Scientist: The starting design is a 72-residue helical minibinder, and its target is a Streptosporangiales protein annotated as polyketide cyclase / dehydrase and lipid transport.

Target: MKARLVTEVAGIVEASVEQVWQVLAGAPAEQGTTVEPDRHTITHQGGWWYRGEWTLSPHPDGTRVVHRVYDVAESMRWCVRPANRFFIGFRERTREGFAARLGVIARRLGCACRVT

Starting design: SKLMELYEEAKEILEKIGDERAREILEKLEKMVEKNGDLLDAYLNGEIGGESSAVQDFIMLMFAFELYAKSQ

Structure prediction before any mutation:
């Protein structure tokens, strides 16, 4: 089954890509984490449905951070599909968590951030 | 622990339903408890947030359980 994009959120951290990368990539890795430093991409995949990607790229104001969440479920797909309830609430929680994480990165680096 | 209390309640309900979907939910829950029990218990106690992929899998499974049990 190919991955289905559930939500995408993006923001800006007003620091260099390498500064942001060191904070993001320096966090302890959970099982299922793939780090691709040459593409500034980190992927977290669980054992069932969740795959989260973080990708950094240059931006005139610093670093653009994109977080994408995919549904990669191969089992129990019958329960993942009530999309209106799960994905509406999930998208809001994902955006809130993303904003909080950008804030942590920005505070550690002593800079500003914003969700776009 | 909070996780084991939740697991025992869910197991009782799912075994009472007893159909293939209930067995699928219970089997997946048992594997999550076995593999990630400490992490999930920390989540339920408010010690960590939902940033982990294991926690996200668990949240979806609990949604699936709630929806299915209500439909019975």
């Amino acid at each position: 089954m190919k991955a289905r994009l559930v939500t995408e959120v993006a923001g800006i951290v007003e620091a260099s890509v390498e500064q942001v990368w060191q904070v993001l990539a320096g966090a302890p890795a959970e099982q299922g984490t793939t780090v691709e430093p040459d593409r500034h991409t980190i992927t977290h995949q669980g054992g069932w449905w969740y795959r989260g990607e973080w990708t950094l790229s240059p931006h005139p104001d610093g670093t653009r951070v994109v977080h994408r969440v995919y549904d990669v479920a191969e089992s129990m797909r019958w329960c993942v599909r009530p999309a209106n309830r799960f994905f509406i609430g999930f998208r809001e929680r994902t955006r809130e968590g993303f904003a909080a994480r950008l804030g942590v990165i920005a505070r550690r680096l002593g800079c500003a951030c914003r969700v776009t | 622990s909070k996780l084991m209390e939740l697991y025992e309640e869910a197991k009782e309900i799912l075994e009472k339903i007893g159909d293939e979907r209930a067995r699928e939910i219970l089997e997946k829950l048992e594997k999550m408890v076995e593999k990630n029990g400490d992490l999930l218990d920390a989540y339920l106690n408010g010690e960590i947030g939902g940033e982990s992929s294991a926690v996200q899998d668990f949240i979806m499974l609990m949604f699936a359980f709630e929806l299915y049990a209500k439909s019975q």

How does the binder sit?

Colleague: All structures and outcomes here are model predictions, untested by experiment. The binder's third helix lays Ser53, Gln56 and Asp57 against the target's Gln45 to Tyr50 stretch, while its Met60, Phe63, Ala64 and Tyr68 meet a hydrophobic surface that includes target Trp78, Cys79 and Phe86. From the second helix, Arg21, Glu24, Ile25 and Lys28 gather around target Met76 and Trp78.

Scientist: Is Asp57Ser a gain-of-affinity replacement in the binder?

Colleague: No, it reduces predicted affinity. Asp57 hydrogen-bonds to the backbone of target Gly47, Trp48, Trp49 and Tyr50. With serine, no reliable binding arrangement emerges, possibly because a short, neutral side chain cannot hold that stretch as a carboxylate does. The start remains the running best.

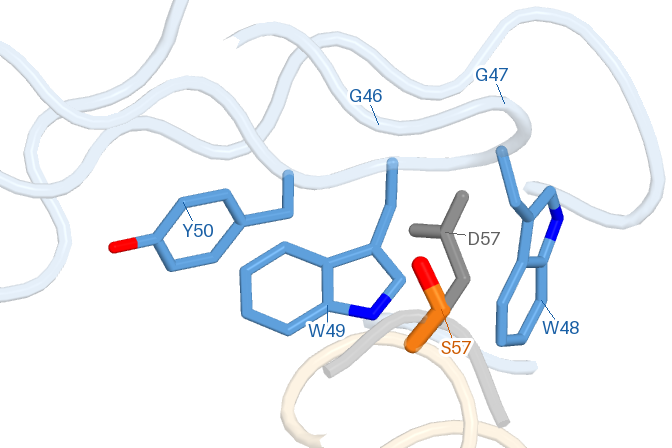
Asp57Ser is shown with the old side chain gray, the new one orange, and target Gly46 through Tyr50 blue. Dashes in these pictures mark polar contacts in a single prediction; the text follows the consensus of the predictions, so the two can differ.

Scientist: What does Ala54Leu do to affinity?

Colleague: Nothing meaningful; computed affinity holds steady. Ala54 has no consistent target contact, and leucine only grazes target Gly46. Binder Phe63 also picks up target Ala83, without evident benefit, so alanine stays.

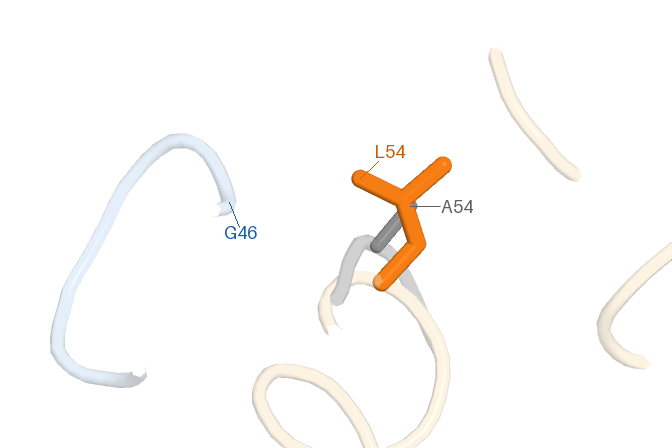
Ala54Leu is shown beside target Gly46.

Scientist: Does Met60Phe weaken binding?

Colleague: No, it greatly strengthens predicted binding. Methionine lies against target Trp48, Trp49, Val80 and Phe86. Phenylalanine keeps all but Val80 and adds Cys79, Ala83 and Phe87, suggesting that its broad, rigid ring fills this aromatic pocket better. Binder Ser53, Asp57 and Ile59 also gain contacts. This design becomes the running best.

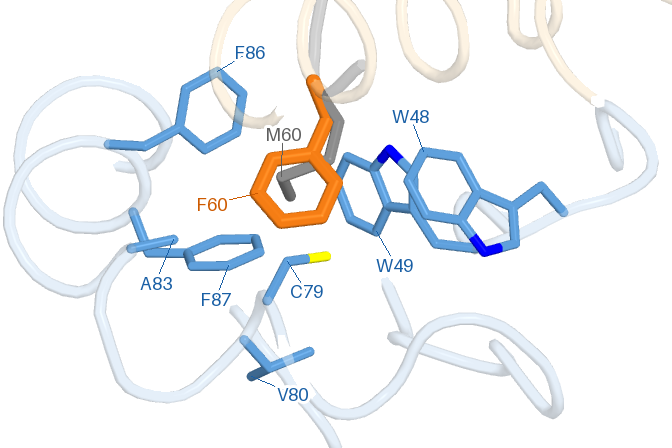
Met60Phe is shown among target Trp48, Trp49, Cys79, Val80, Ala83, Phe86 and Phe87.

Scientist: With Phe60 in place, how would Arg21Ile change the interaction?

Colleague: It is expected to weaken it sharply. Arg21 rests against target Trp78, and with isoleucine the binder cannot be placed with confidence. Arginine's reach and flat, charged tip probably suit the indole ring better than a short, branched hydrocarbon does.

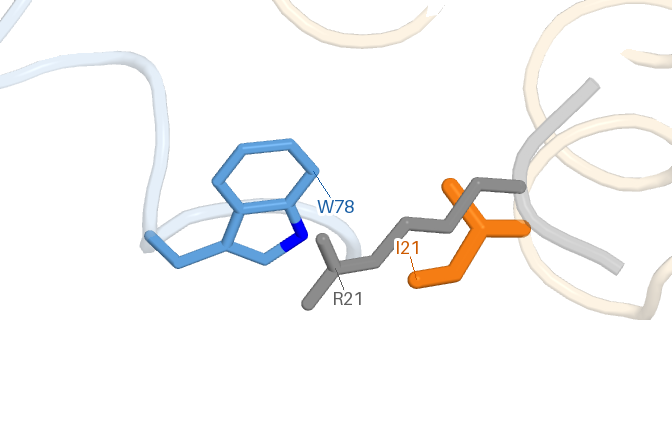
Arg21Ile is shown beside target Trp78.

Scientist: Would Leu61Phe with Ala64Tyr disrupt binding?

Colleague: Yes, modelled binding is severely disrupted. Leu61 touches target Trp48 and Met76, and Ala64 sits against target Cys79. The altered design has no dependable bound structure. Two larger rings may crowd the interface, but neither replacement can be blamed individually.

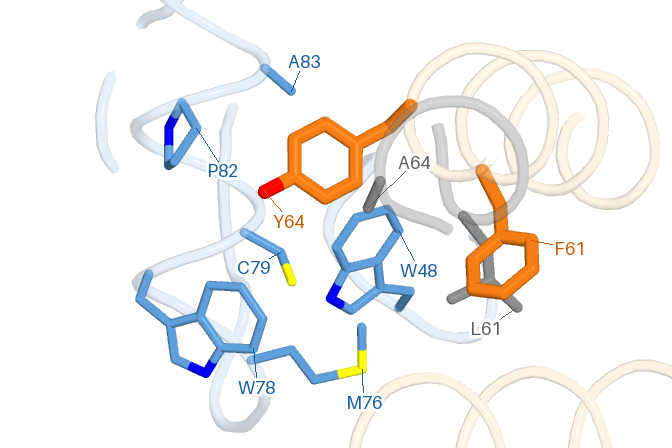
Leu61Phe and Ala64Tyr are shown with target Trp48, Met76, Trp78, Cys79, Pro82 and Ala83.

Scientist: Does Tyr68Trp bring a gain in affinity?

Colleague: No, predicted affinity falls steeply. Either ring lies against target Trp78. Elsewhere, binder Phe60 gains target Val80, while binder Ser53 loses target His44. These small shifts don't explain so large a drop.

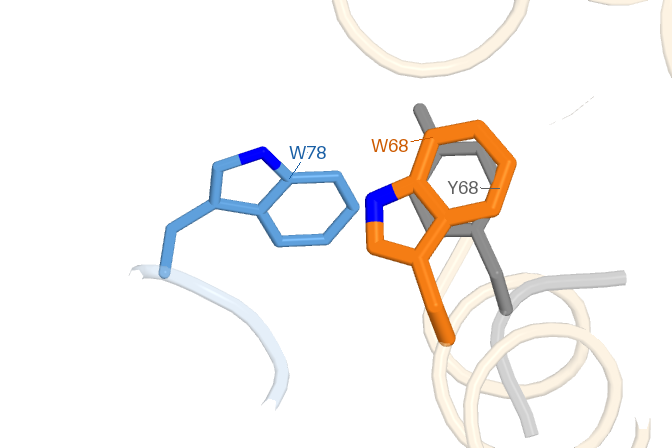
Tyr68Trp is shown beside target Trp78.

Scientist: What does Phe63Val do to affinity?

Colleague: It lowers computed affinity substantially. In the running best, Phe63 covers target Ala83 and Phe86; valine loses both and touches target Phe87 instead. The smaller side chain probably cannot span the patch that the ring covers.

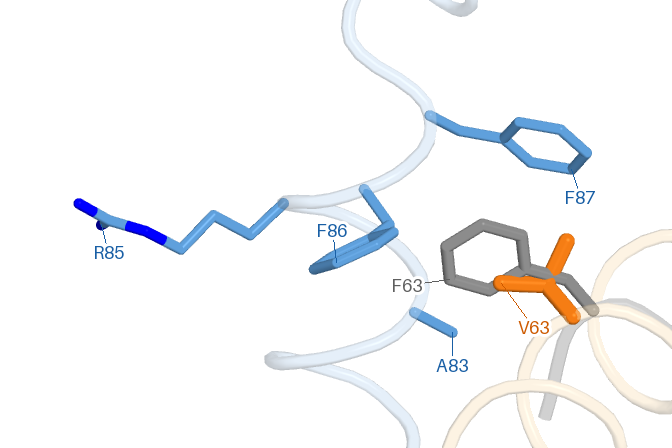
Phe63Val is shown with target Ala83, Arg85, Phe86 and Phe87.

Scientist: Do Lys28Ile and Met32Phe together weaken binding?

Colleague: Yes, predicted binding is far weaker. Lys28 lies along target Trp48 and Met76 and hydrogen-bonds to target Ser75, while binder Met32 just brushes Trp48. The pair yields no trustworthy placement. Branching near the backbone at 28 or bulk at 32 could be responsible, but their effects aren't separated.

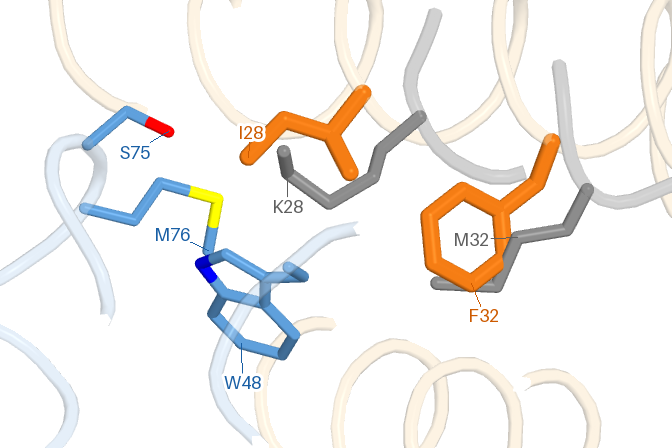
Lys28Ile and Met32Phe are shown with target Trp48, Ser75 and Met76.

Scientist: How would Ser53His change the interaction?

Colleague: It would greatly weaken the modelled interaction. Serine hydrogen-bonds to target Glu30 and the Gly46 backbone, nestling against His44, Gln45 and Tyr50. Histidine keeps the Glu30 bonds, adds packing, and trades the Gly46 bond for bonds to the target backbone at Gln31 and Gln45. The contacts alone don't account for the loss, though the ring may be too bulky here.

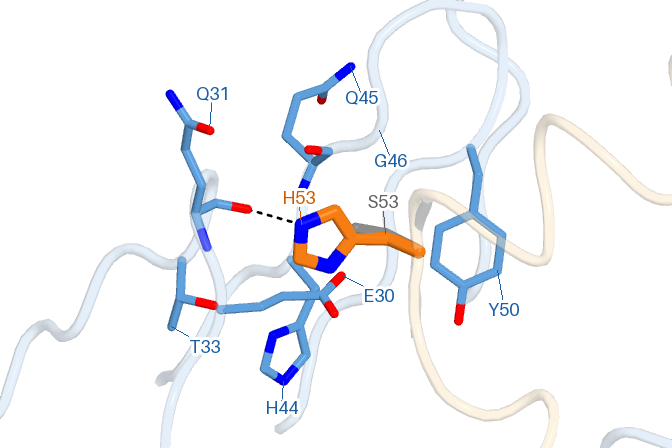
Ser53His is shown with target residues including Glu30, Gln31, His44, Gln45, Gly46 and Tyr50.

Scientist: Would Asp57Asn disrupt binding?

Colleague: Yes, the prediction is a major disruption. Asparagine keeps aspartate's bonds to the target backbone at Trp49 and Tyr50 and adds one at Gly46, but loses those at Gly47 and Trp48. Binder Ser52 and Ser53 also lose their bonds to target Glu30. Since size hardly changes, the loop probably favors a charged group that accepts hydrogen bonds through both oxygens.

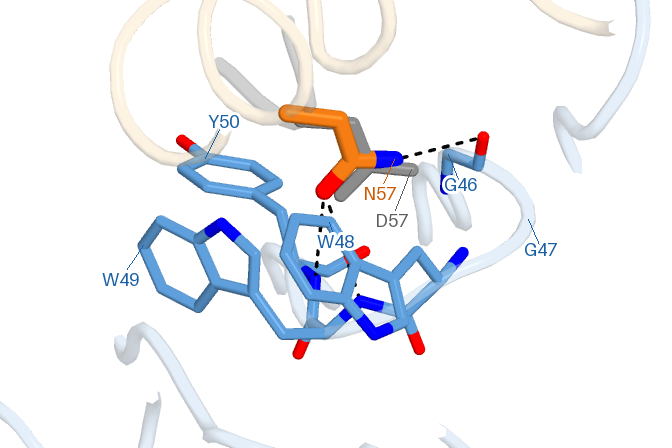
Asp57Asn is shown with target Gly46 through Tyr50.

Scientist: Is Asp57Ala a gain-of-affinity replacement?

Colleague: No, expected affinity is much lower. Alanine's methyl group cannot make aspartate's hydrogen bonds to the target backbone from Gly47 to Tyr50, and no convincing complex emerges. As with serine and asparagine, this points to the carboxylate as an anchor.

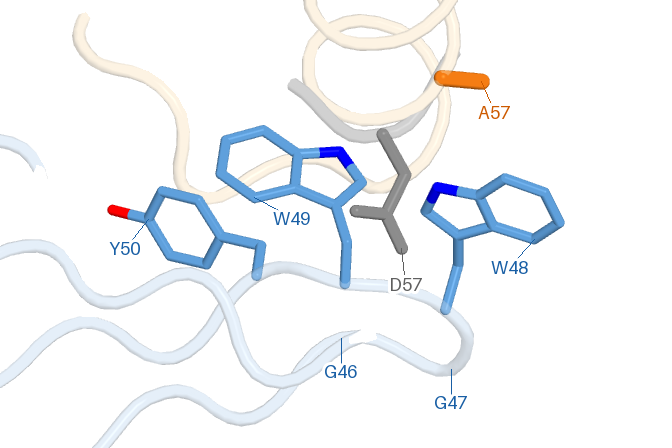
Asp57Ala is shown with target Gly46 through Tyr50.

Scientist: What does Ala64Met do to affinity?

Colleague: It cuts predicted affinity sharply. Methionine touches target Cys79, just as alanine does, while binder Leu61 loses target Met76. The longer side chain finds no new partner and may disturb the close fit of the helix.

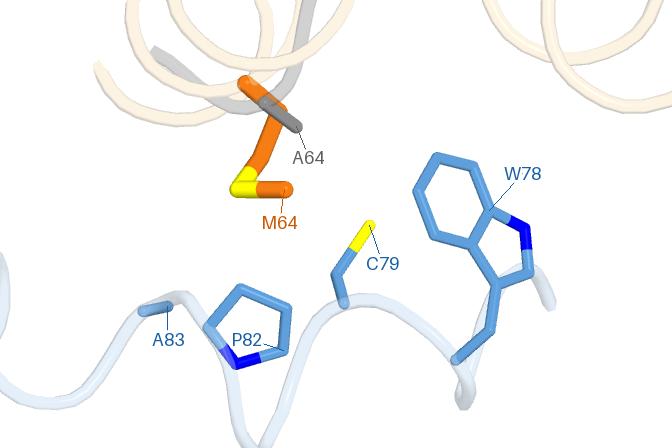
Ala64Met is shown with target Trp78, Cys79, Pro82 and Ala83.

Scientist: Does Phe63Thr weaken binding?

Colleague: Yes, computed binding is much weaker. Threonine keeps target Phe86 but gives up Ala83, which binder Leu67 now touches. Both polar threonine and nonpolar valine fare poorly, so the missing ring is a likelier cause than polarity alone.

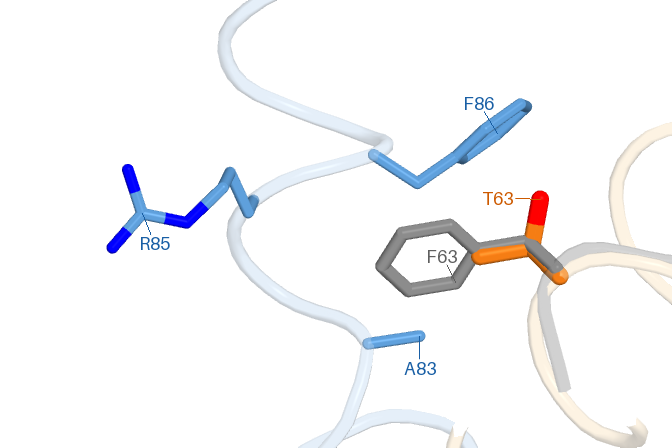
Phe63Thr is shown with target Ala83, Arg85 and Phe86.

Scientist: How would Lys28Trp change the interaction?

Colleague: It is predicted to weaken it. Tryptophan keeps lysine's contacts with target Trp48 and Met76 and also leans on Gly47 and Ser75, but loses the Ser75 hydrogen bond. The large ring may fit awkwardly despite touching more. The running best still carries only Met60Phe.

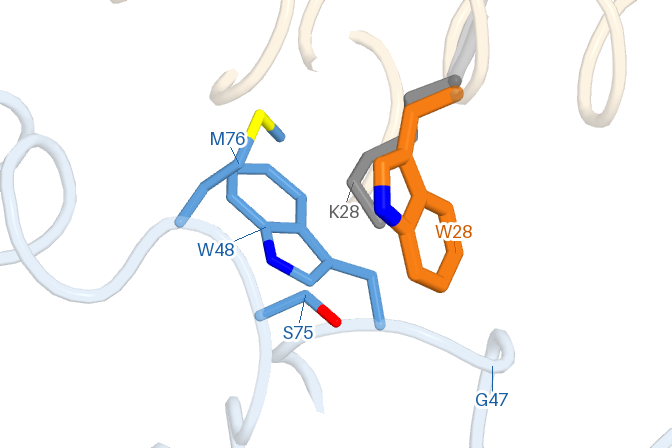
Lys28Trp is shown with target Gly47, Trp48, Ser75 and Met76.

Scientist: Would Glu12Lys with Lys28Leu disrupt binding?

Colleague: No, the pair enhances modelled binding. Position 12, on the binder's first helix, has no stable target contact before or after. Leu28 stays against target Trp48 and Met76 without the Ser75 bond, so that bond appears dispensable. Leucine plausibly suits these hydrophobic neighbors, but the charge reversal at 12 could also contribute, and neither is isolated. Both join the running best.

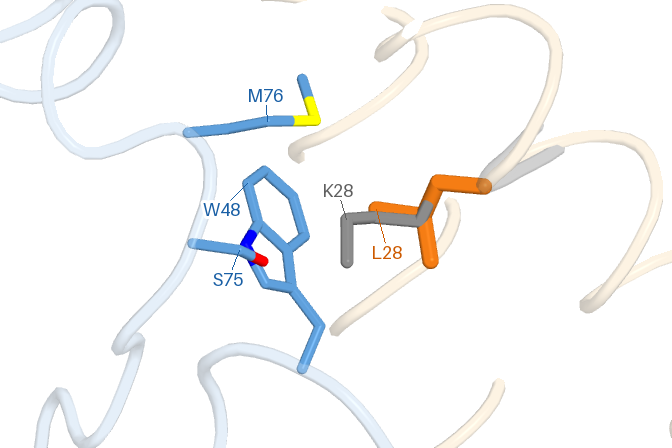
Lys28Leu is shown with target Trp48, Ser75 and Met76.

Scientist: Is Leu67Glu a gain-of-affinity replacement?

Colleague: Yes, predicted affinity improves. In the running best, Leu67 touches target Pro82 and Ala83, whereas glutamate makes no lasting contact, so packing doesn't explain the gain. Glutamate might prefer a partly exposed position or feel a loose attraction to nearby target Arg85, though that is conjecture. It is carried forward.

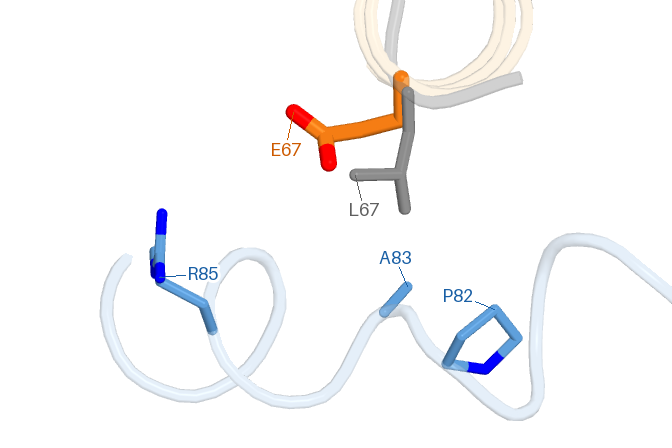
Leu67Glu is shown with target Pro82, Ala83 and Arg85.

Scientist: What does Leu6Lys do to affinity?

Colleague: It lowers computed affinity. Neither side chain makes steady contact with the target, so the interface offers no explanation. Leucine may help the first helix pack within the binder, a job that suits charged lysine less well. Leu6 stays.

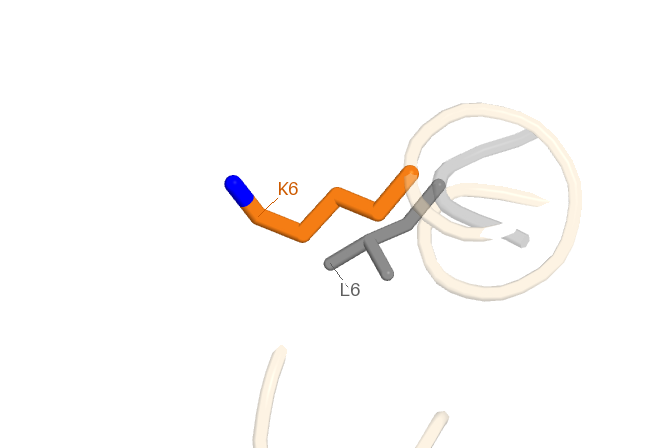
Leu6Lys is shown with no target residue close enough to draw.

Scientist: Which design ranks best overall?

Colleague: The one combining Glu12Lys, Lys28Leu, Met60Phe and Leu67Glu. It is predicted to bind far better than the start, and its interface is modelled with confidence.

Its sequence: SKLMELYEEAKKILEKIGDERAREILELLEKMVEKNGDLLDAYLNGEIGGESSAVQDFIFLMFAFEEYAKSQ

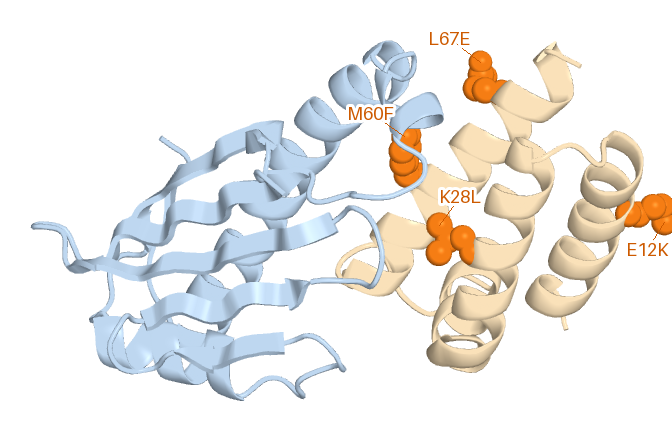
The final complex is shown with the target pale blue, the binder pale orange, and side chains that differ from the start as orange spheres.

Scientist: What does this target want from a binder?

Colleague: The predictions favor a polar anchor beside an aromatic cluster. The anchor is binder Asp57, whose carboxylate holds the target backbone from Gly47 to Tyr50, supported by binder Ser52 and Ser53 at target Glu30. The cluster needs phenylalanine at 60, among target Trp48, Trp49, Phe86 and Phe87, and another at 63, over target Ala83 and Phe86.

Around these, they favor binder Arg21 and Tyr68 against target Trp78, a small alanine at 64, and glutamate over leucine at 67. Leucine at 28 does well against target Trp48 and Met76, at least when paired with binder Lys12.

They argue against neutralizing binder position 57, shrinking 63, adding bulk at 53, 64 or 68, or placing tryptophan at 28 or lysine at 6. Extra contacts alone are a poor guide: the largest predicted gain comes where a larger side chain appears to match its pocket in both shape and chemistry.